Interviewer: The target is a YncE family protein from Peribacillus frigoritolerans, possibly a single domain of it: MPPTADATAFPQLVGSEPYGAALSPDDKLLFASNKADHTIDVINVADHRIVKTIGGFKEPRQAIVFSQDGDQAYVLNRDLSIARVDVKTYTITDIIQDK

The starting design is a 94-residue minibinder: DELVLLEAIIDDDTGTVGVTLVLMPDAPRPSIVDEELPIDPNAPPGGVRLDATLTTRSGREVVLRIRTEDSPSRNLVQVMEGDRVLAEKIVDAQ

The predicted pose of the binder on its target:
């Protein structure tokens, strides 16, 4: 729920400049890319807390998508590689290359 | 069954869209488009700014359509294959 009318906007996303975001299929997790920090923040939607900040991305872009079952997330990098993230462990498990 | 990553950056000052489209899992490797295309700067509300057939690096064809919404700065970006909408999003122009 957004704050009341007398509150500021939701700064629930962490990182100073979230680039892209995607919601897990069960609506429980938000992945938000932060280009400046080369990270993805994993945010619990219900309480708006960061449960993990995943590093190791080269330059994550705006596009993030979850697999239909929610067990994987895919993050586009600037070089067009795609990082596959295991949502259960919050780790990058594969880098999918264009070639 | 197929995952689609779509980025579209509309720049009304230059009259262009930068599009990156990734279709997965299409094969052992993704099907990728990464292009900059001209768009109609003067489409009326609801009007088509771009209707282009794009070919991924693996040879797959999709249609990219961009239409204005109720506001001149808001655009509906759709990627279609035949009658199927693979991805769509509302994008504000830069």
């Amino acid at each position: 729920m957004p704050p009341t009318a007398d509150a500021t906007a939701f700064p629930q996303l962490v990182g100073s400049e979230p680039y892209g975001a995607a919601l897990s299929p069960d609506d429980k997790l938000l992945f938000a890319s932060n280009k400046a920090d080369h990270t993805i923040d994993v945010i619990n939607v219900a309480d708006h807390r960061i449960v993990k900040t995943i590093g190791g991305f080269k330059e994550p872009r705006q596009a993030i998508v979850f697999s239909q079952d929610g067990d994987q997330a895919y993050v586009l990098n600037r070089d067009l590689s795609i990082a596959r993230v295991d949502v259960k462990t919050y780790t990058i498990t594969d880098i999918i290359q264009d070639k | 069954d197929e995952l689609v990553l779509l980025e579209a950056i509309i720049d009304d000052d230059t009259g262009t869209v930068g599009v990156t489209l990734v279709l997965m899992p299409d094969a052992p490797r993704p099907s990728i488009v990464d292009e900059e295309l001209p768009i109609d700067p003067n489409a009326p509300p609801g009007g088509v700014r771009l209707d282009a057939t794009l070919t991924t690096r693996s040879g797959r064809e999709v249609v990219l359509r961009i239409r204005t919404e109720d506001s001149p700065s808001r655009n509906l970006v759709q990627v279609m294959e035949g009658d199927r909408v693979l991805a769509e999003k509302i994008v504000d122009a830069q």

Where do they meet?

Designer: Mostly on the target's strands, where V65, Y74, L76, L80 and I82 form a hydrophobic surface, bordered by loops carrying R61, Q62 and D98. The binder presents its first three strands and nearby loops. No experiment backs anything here: structures and binding outcomes alike are predictions. Each variant is compared with the incumbent, the best design so far.

Interviewer: What happens with L5F, on the binder's first strand?

Designer: It is predicted to destabilize the complex. The leucine nestles among target A63, V65, Y74 and L76, whereas the phenylalanine variant cannot be placed with confidence. A rigid ring may be too bulky there.

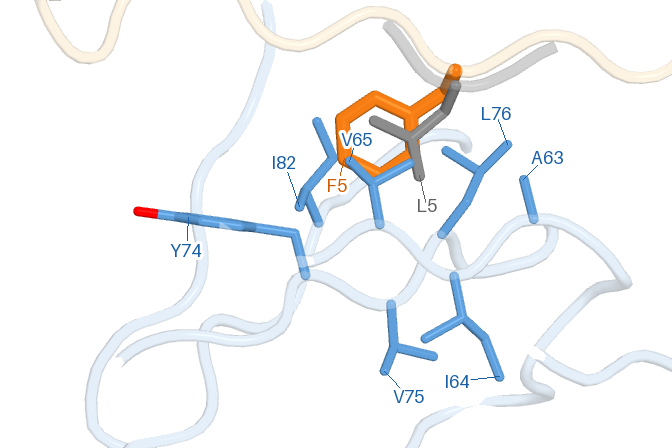
L5F near target V65, Y74 and L76, with the old side chain gray, the new one orange and target residues blue. In every panel, a dashed line is a polar contact in that particular model; the text counts only contacts that most of the models share.

Interviewer: And V22I, on the second strand?

Designer: That variant underperforms in silico. Either side chain rests against target I82, but binder T20 stops packing against target R61, and binder I32 leaves target L80. The extra carbon perhaps nudges the sheet out of position.

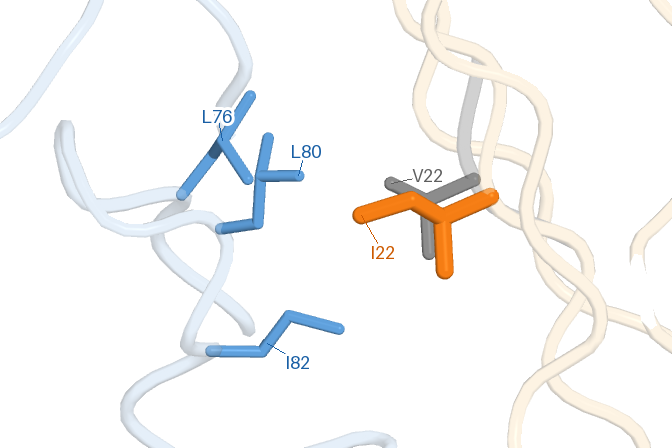
V22I beside target L76, L80 and I82.

Interviewer: What about L5I?

Designer: It is a poorer predicted binder. Isoleucine keeps target V65 and reaches I82, but gives up A63, Y74 and L76. The two side chains are isomers, so shape seems to matter: branching next to the backbone apparently fills this hollow less well.

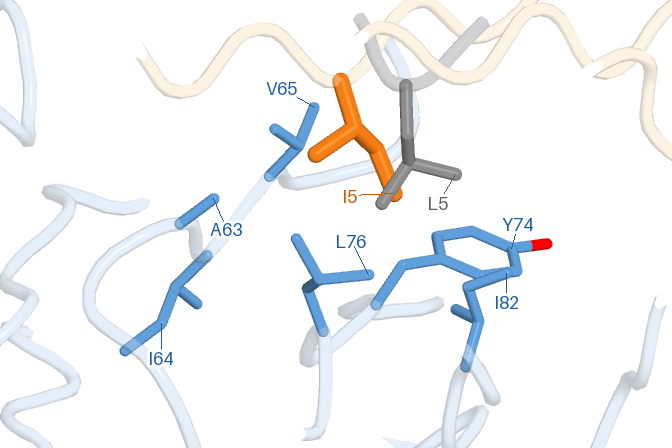
L5I among target A63, V65, Y74, L76 and I82.

Interviewer: How do the loop mutations D1E and P30R fare together?

Designer: They are predicted to stabilize the complex, and this variant becomes the incumbent. D1 only grazes target Q68, while the longer glutamate lies against S67 and Q68 and hydrogen-bonds to the Q68 backbone. At binder position 30, proline's contact with target I82 gives way to an arginine that hydrogen-bonds to the L80 backbone and lies against D98. Binder T20 and I32 lose packing against target R61 and L80 respectively. The new polar contacts plausibly outweigh that, though neither mutation can take the credit alone.

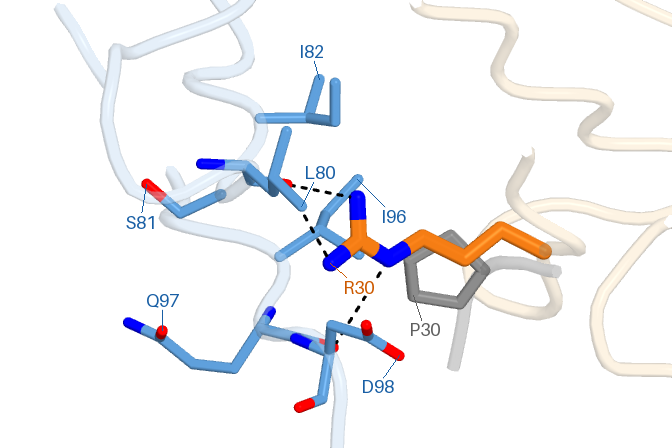
P30R with target L80, I82, I96 and D98.

Interviewer: What comes of L6H with E69Q?

Designer: The pair is far inferior by the score. Binder position 6 only brushes target A63 either way, and position 69 has no lasting contact, so the interface offers no explanation. Losing the leucine might disturb the binder's own fold.

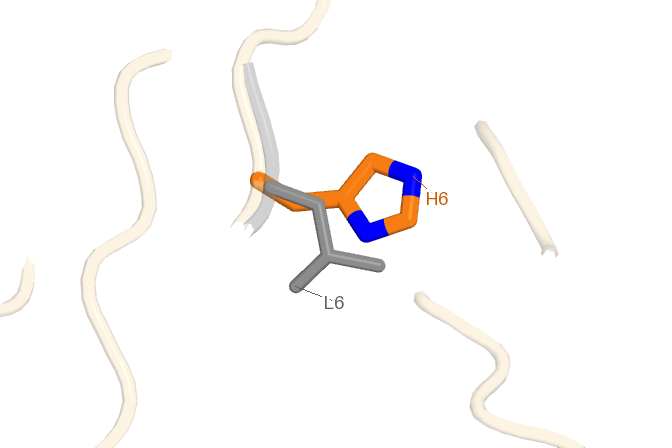
L6H, with no target residue near enough to draw.

Interviewer: And L3M, on the first strand?

Designer: Methionine underperforms in silico. It keeps leucine's contacts with target S67 and Y74 and adds V65, but binder L5 loses target L76, and binder E7 loses a hydrogen bond to the target A63 backbone. The longer chain may unsettle the rest of the strand.

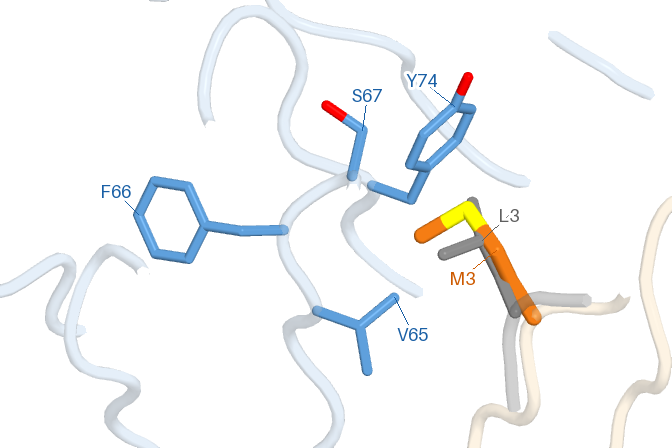
L3M beside target V65, S67 and Y74.

Interviewer: What does I90V do, over on the seventh strand?

Designer: It gives a better predicted binder and is carried forward. Isoleucine skims target M1 and D6, valine skims target A5, and binder E7 loses its hydrogen bond to the target A63 backbone. These contacts don't account for the gain.

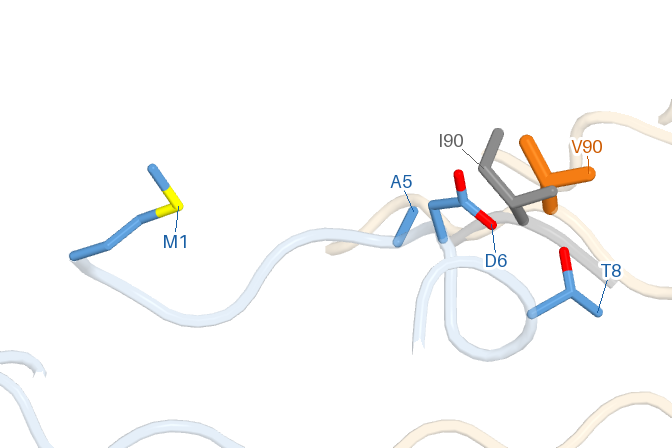
I90V near target M1, A5 and D6.

Interviewer: What about E7Y?

Designer: It is predicted to destabilize the complex severely. The glutamate packs against target R61 and Q62, forms a salt bridge with R61 and hydrogen-bonds to the Q62 backbone. With tyrosine, no reliable binding mode emerges. A bulky, neutral ring presumably cannot replace a carboxylate facing an arginine.

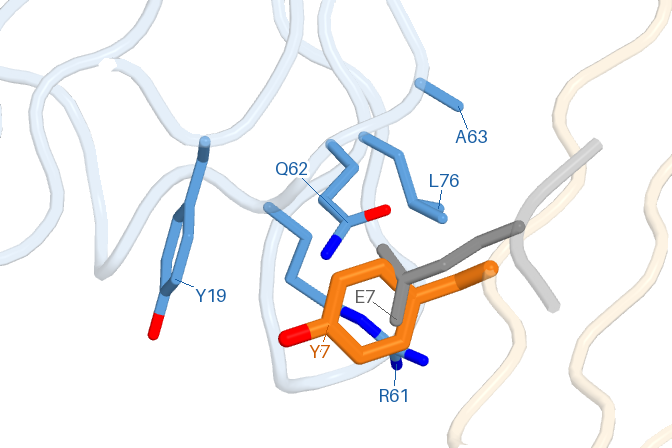
E7Y overlaid on the incumbent's pose, near target R61 and Q62.

Interviewer: And T20W, on the second strand?

Designer: That is inferior by the score. Threonine hydrogen-bonds to target R61 and touches L76; tryptophan merely leans on R61. Binder L5 and I32 pick up target V75 and L80 respectively, but binder P28 and R30 lose target I96, and binder D34 loses L80. A small hydroxyl-bearing side chain seems the better fit.

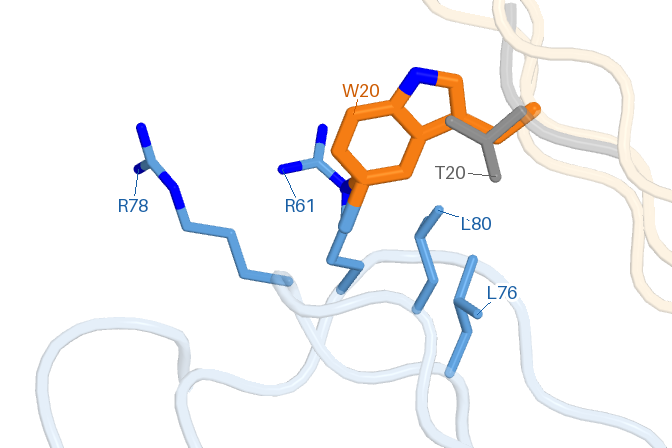
T20W beside target R61, L76 and L80.

Interviewer: How does I32F fare, on the third strand?

Designer: It is a poorer predicted binder. The incumbent's isoleucine hardly reaches target D98, and phenylalanine settles against L80. However, binder L5 loses target L76 and binder R30 loses target I96, so the ring may gain its contact at a cost elsewhere.

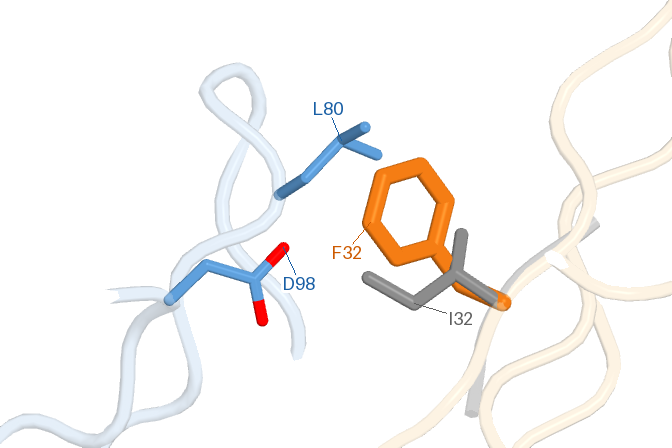
I32F with target L80 and D98.

Interviewer: What about A8N together with A87M?

Designer: They underperform badly in silico. Binder position 8 loses a faint touch on target Q62, and position 87 has no steady contact either way. Meanwhile binder V22, R30 and D34 come away from target I82, I96 and L80 respectively. Larger side chains might distort the binder, but which is responsible is unclear.

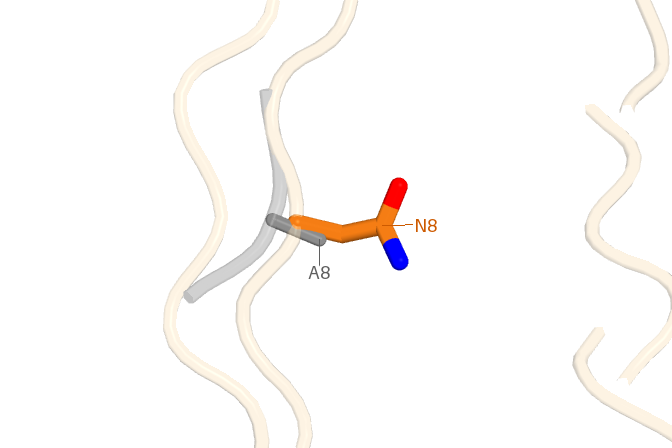
A8N, with no target residue within drawing range.

Interviewer: And M24D with A87F?

Designer: That is a much poorer predicted binder. Methionine lies on target Y74 and I82, while aspartate holds no contact, and binder position 87 still makes none. The binder shifts: its P25 takes over Y74 and I82, and its D26 hydrogen-bonds to Y74, while its E1 and P28 lose target S67 and I96. A charge probably suits this hydrophobic patch poorly, although both variants that enlarge A87 fare badly, so that mutation may contribute.

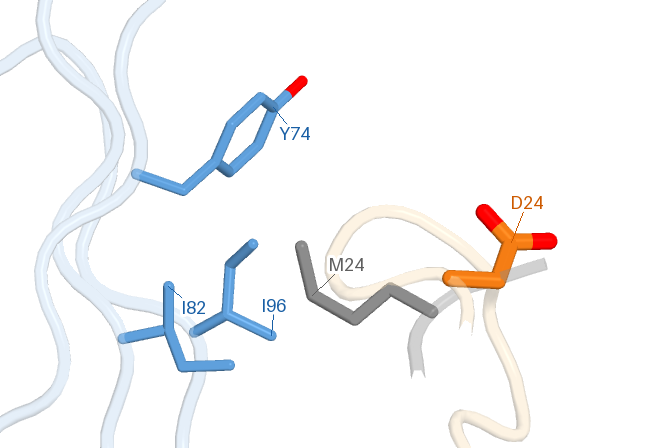
M24D beside target Y74, I82 and I96.

Interviewer: What happens with E1D and V91Q?

Designer: The combination is inferior by the score. Back at aspartate, binder position 1 loses its packing on target S67 and Q68 and its backbone hydrogen bond. Position 91 goes from no steady contact to brushing target Q62. This fits glutamate's reach being useful, without isolating it.

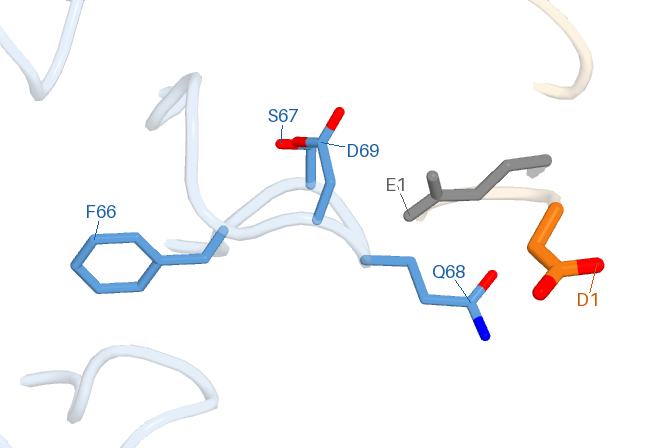
E1D near target S67 and Q68.

Interviewer: And E7I with M24F?

Designer: Together they are predicted to destabilize the complex greatly. No dependable placement remains, where glutamate had engaged target R61 and Q62 and methionine had covered Y74 and I82. Given E7Y, losing the carboxylate could be enough, so the phenylalanine's own effect is unknown.

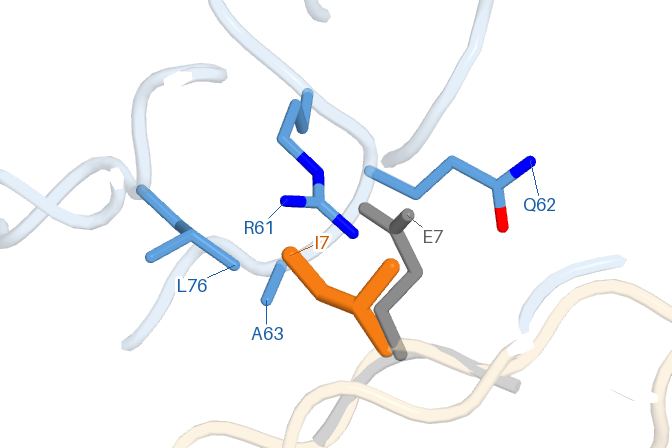
E7I overlaid on the incumbent's pose, beside target R61 and Q62.

Interviewer: What about L5K with R30L?

Designer: This variant is far inferior by the score, and it too lacks a trustworthy pose. Lysine would bring a charge into leucine's hydrophobic seat by target V65, Y74 and L76. The incumbent's R30 hydrogen-bonds to the target L80 backbone, packs against I96 and forms a salt bridge with D98; leucine's side chain can make no such polar links. Either mutation could be costly.

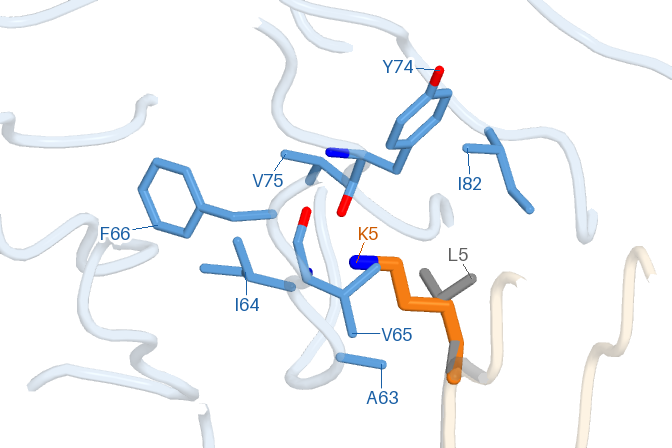
L5K overlaid on the incumbent's pose, among target A63, V65 and Y74.

Interviewer: How does I32T fare?

Designer: It outperforms in silico and becomes the incumbent. Where isoleucine scarcely meets target D98, threonine hydrogen-bonds to it, and binder R30 gains packing against target I82 and D98. Threonine keeps the branched shape that suits a strand while offering the carboxylate a hydroxyl, which probably explains its advantage over isoleucine and phenylalanine.

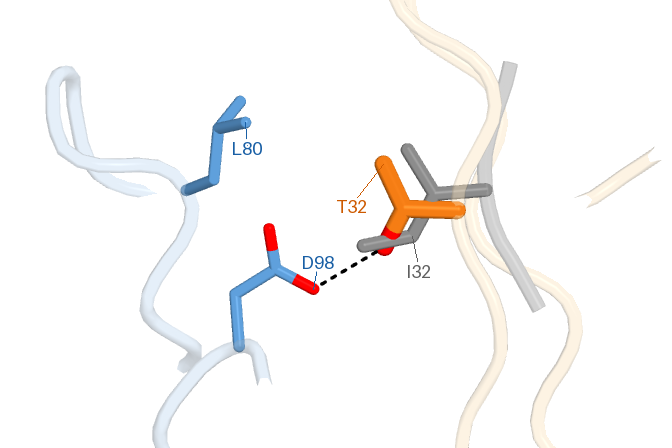
I32T beside target L80 and D98.

Interviewer: And E7Q with T32N?

Designer: The result is a far poorer predicted binder, with no convincing docked arrangement. Glutamine keeps glutamate's size but cannot form the salt bridge with target R61, and asparagine replaces the hydroxyl that bonds to target D98. Every variant lacking E7 loses its pose, which points to the charge, though T32N may share the blame.

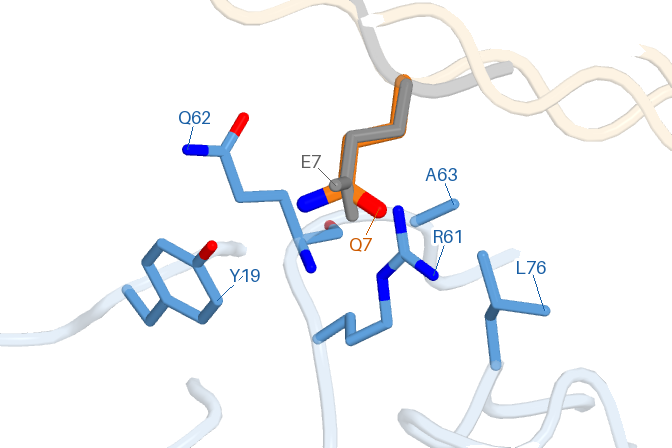
E7Q overlaid on the incumbent's pose, near target R61 and Q62.

Interviewer: What does L3V do?

Designer: It is about level by the score, so the incumbent stays. Valine keeps target Y74 and adds V65. Binder M24 gains target I82 and I96, while binder A27 loses target Y74 and binder R30 loses I82. The changes seem to cancel, suggesting that this position accepts a compact branched residue more readily than methionine.

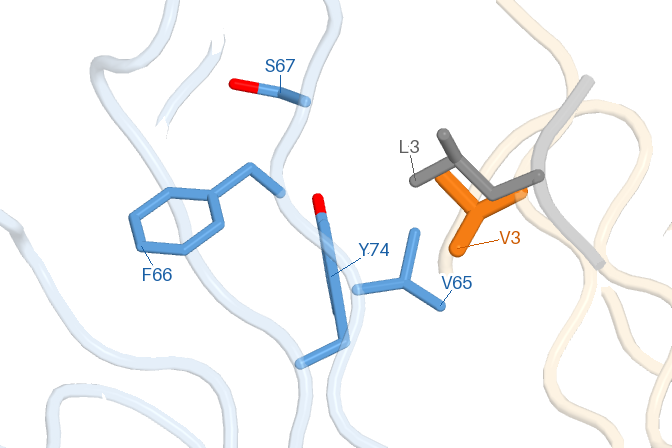
L3V beside target V65, S67 and Y74.

Interviewer: And I9Y with T32I?

Designer: The pair underperforms in silico. On the first strand, isoleucine skirts target Y19 and Q62, whereas tyrosine packs against Q62. Isoleucine at binder position 32 gives up the hydrogen bond to target D98 and only brushes L80. Binder E7 gains contacts with target A63 and L76, but binder L5 and R30 lose target I82, and R30 loses a hydrogen bond to the target I96 backbone. Undoing I32T is a likely cause, leaving the tyrosine's effect uncertain.

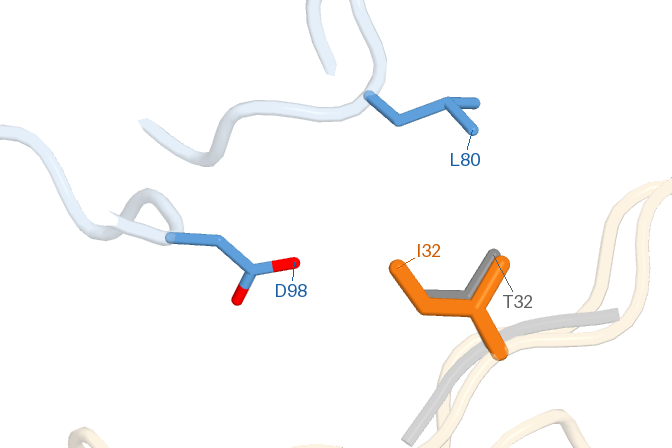
T32I with target L80 and D98.

Interviewer: Which design comes out best overall?

Designer: The one carrying D1E, P30R, I90V and I32T. It is a far better predicted binder than the start, with a confidently modelled interface: EELVLLEAIIDDDTGTVGVTLVLMPDAPRRSTVDEELPIDPNAPPGGVRLDATLTTRSGREVVLRIRTEDSPSRNLVQVMEGDRVLAEKVVDAQ

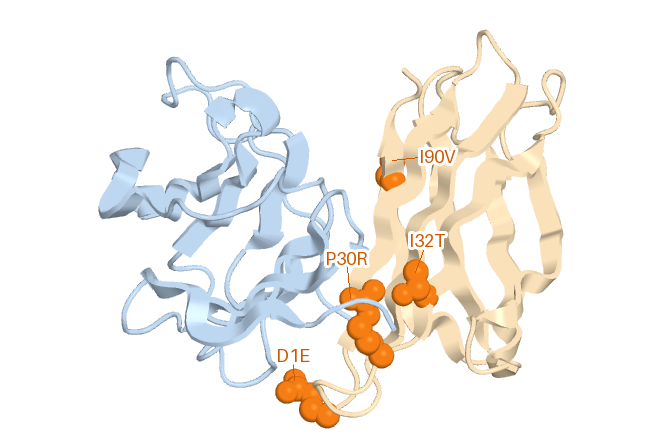
The whole final complex, with the target pale blue, the binder pale orange and side chains that differ from the start as orange spheres.

Interviewer: So what does this target want from a binder?

Designer: The predictions favor a closely fitted hydrophobic center with polar anchors around it. In the center, binder position 5 does best as leucine, against target A63, V65, Y74, L76 and I82. Around it go leucine or valine at 3, valine at 22 and, less certainly, methionine at 24.

On one side, target R61 favors a glutamate at binder position 7 and a small hydrogen-bonding threonine at 20. On the other, target D98 takes a hydrogen bond from binder T32 and salt bridges from binder R30 and R57, although R57 is never varied. R30 also bonds to the target's backbone at L80 and I96, and binder E1 to that of Q68, but their benefit appears only as a pair. Valine is favored at binder position 90 for no evident reason.

The predictions argue against removing the charge at binder position 7, putting aromatic rings at 5, 20 or 32 and, more tentatively, placing charges on the hydrophobic patch. They also suggest caution with binder L6, A8, E69 and A87, which hardly meet the target yet are mutated in some of the poorest variants.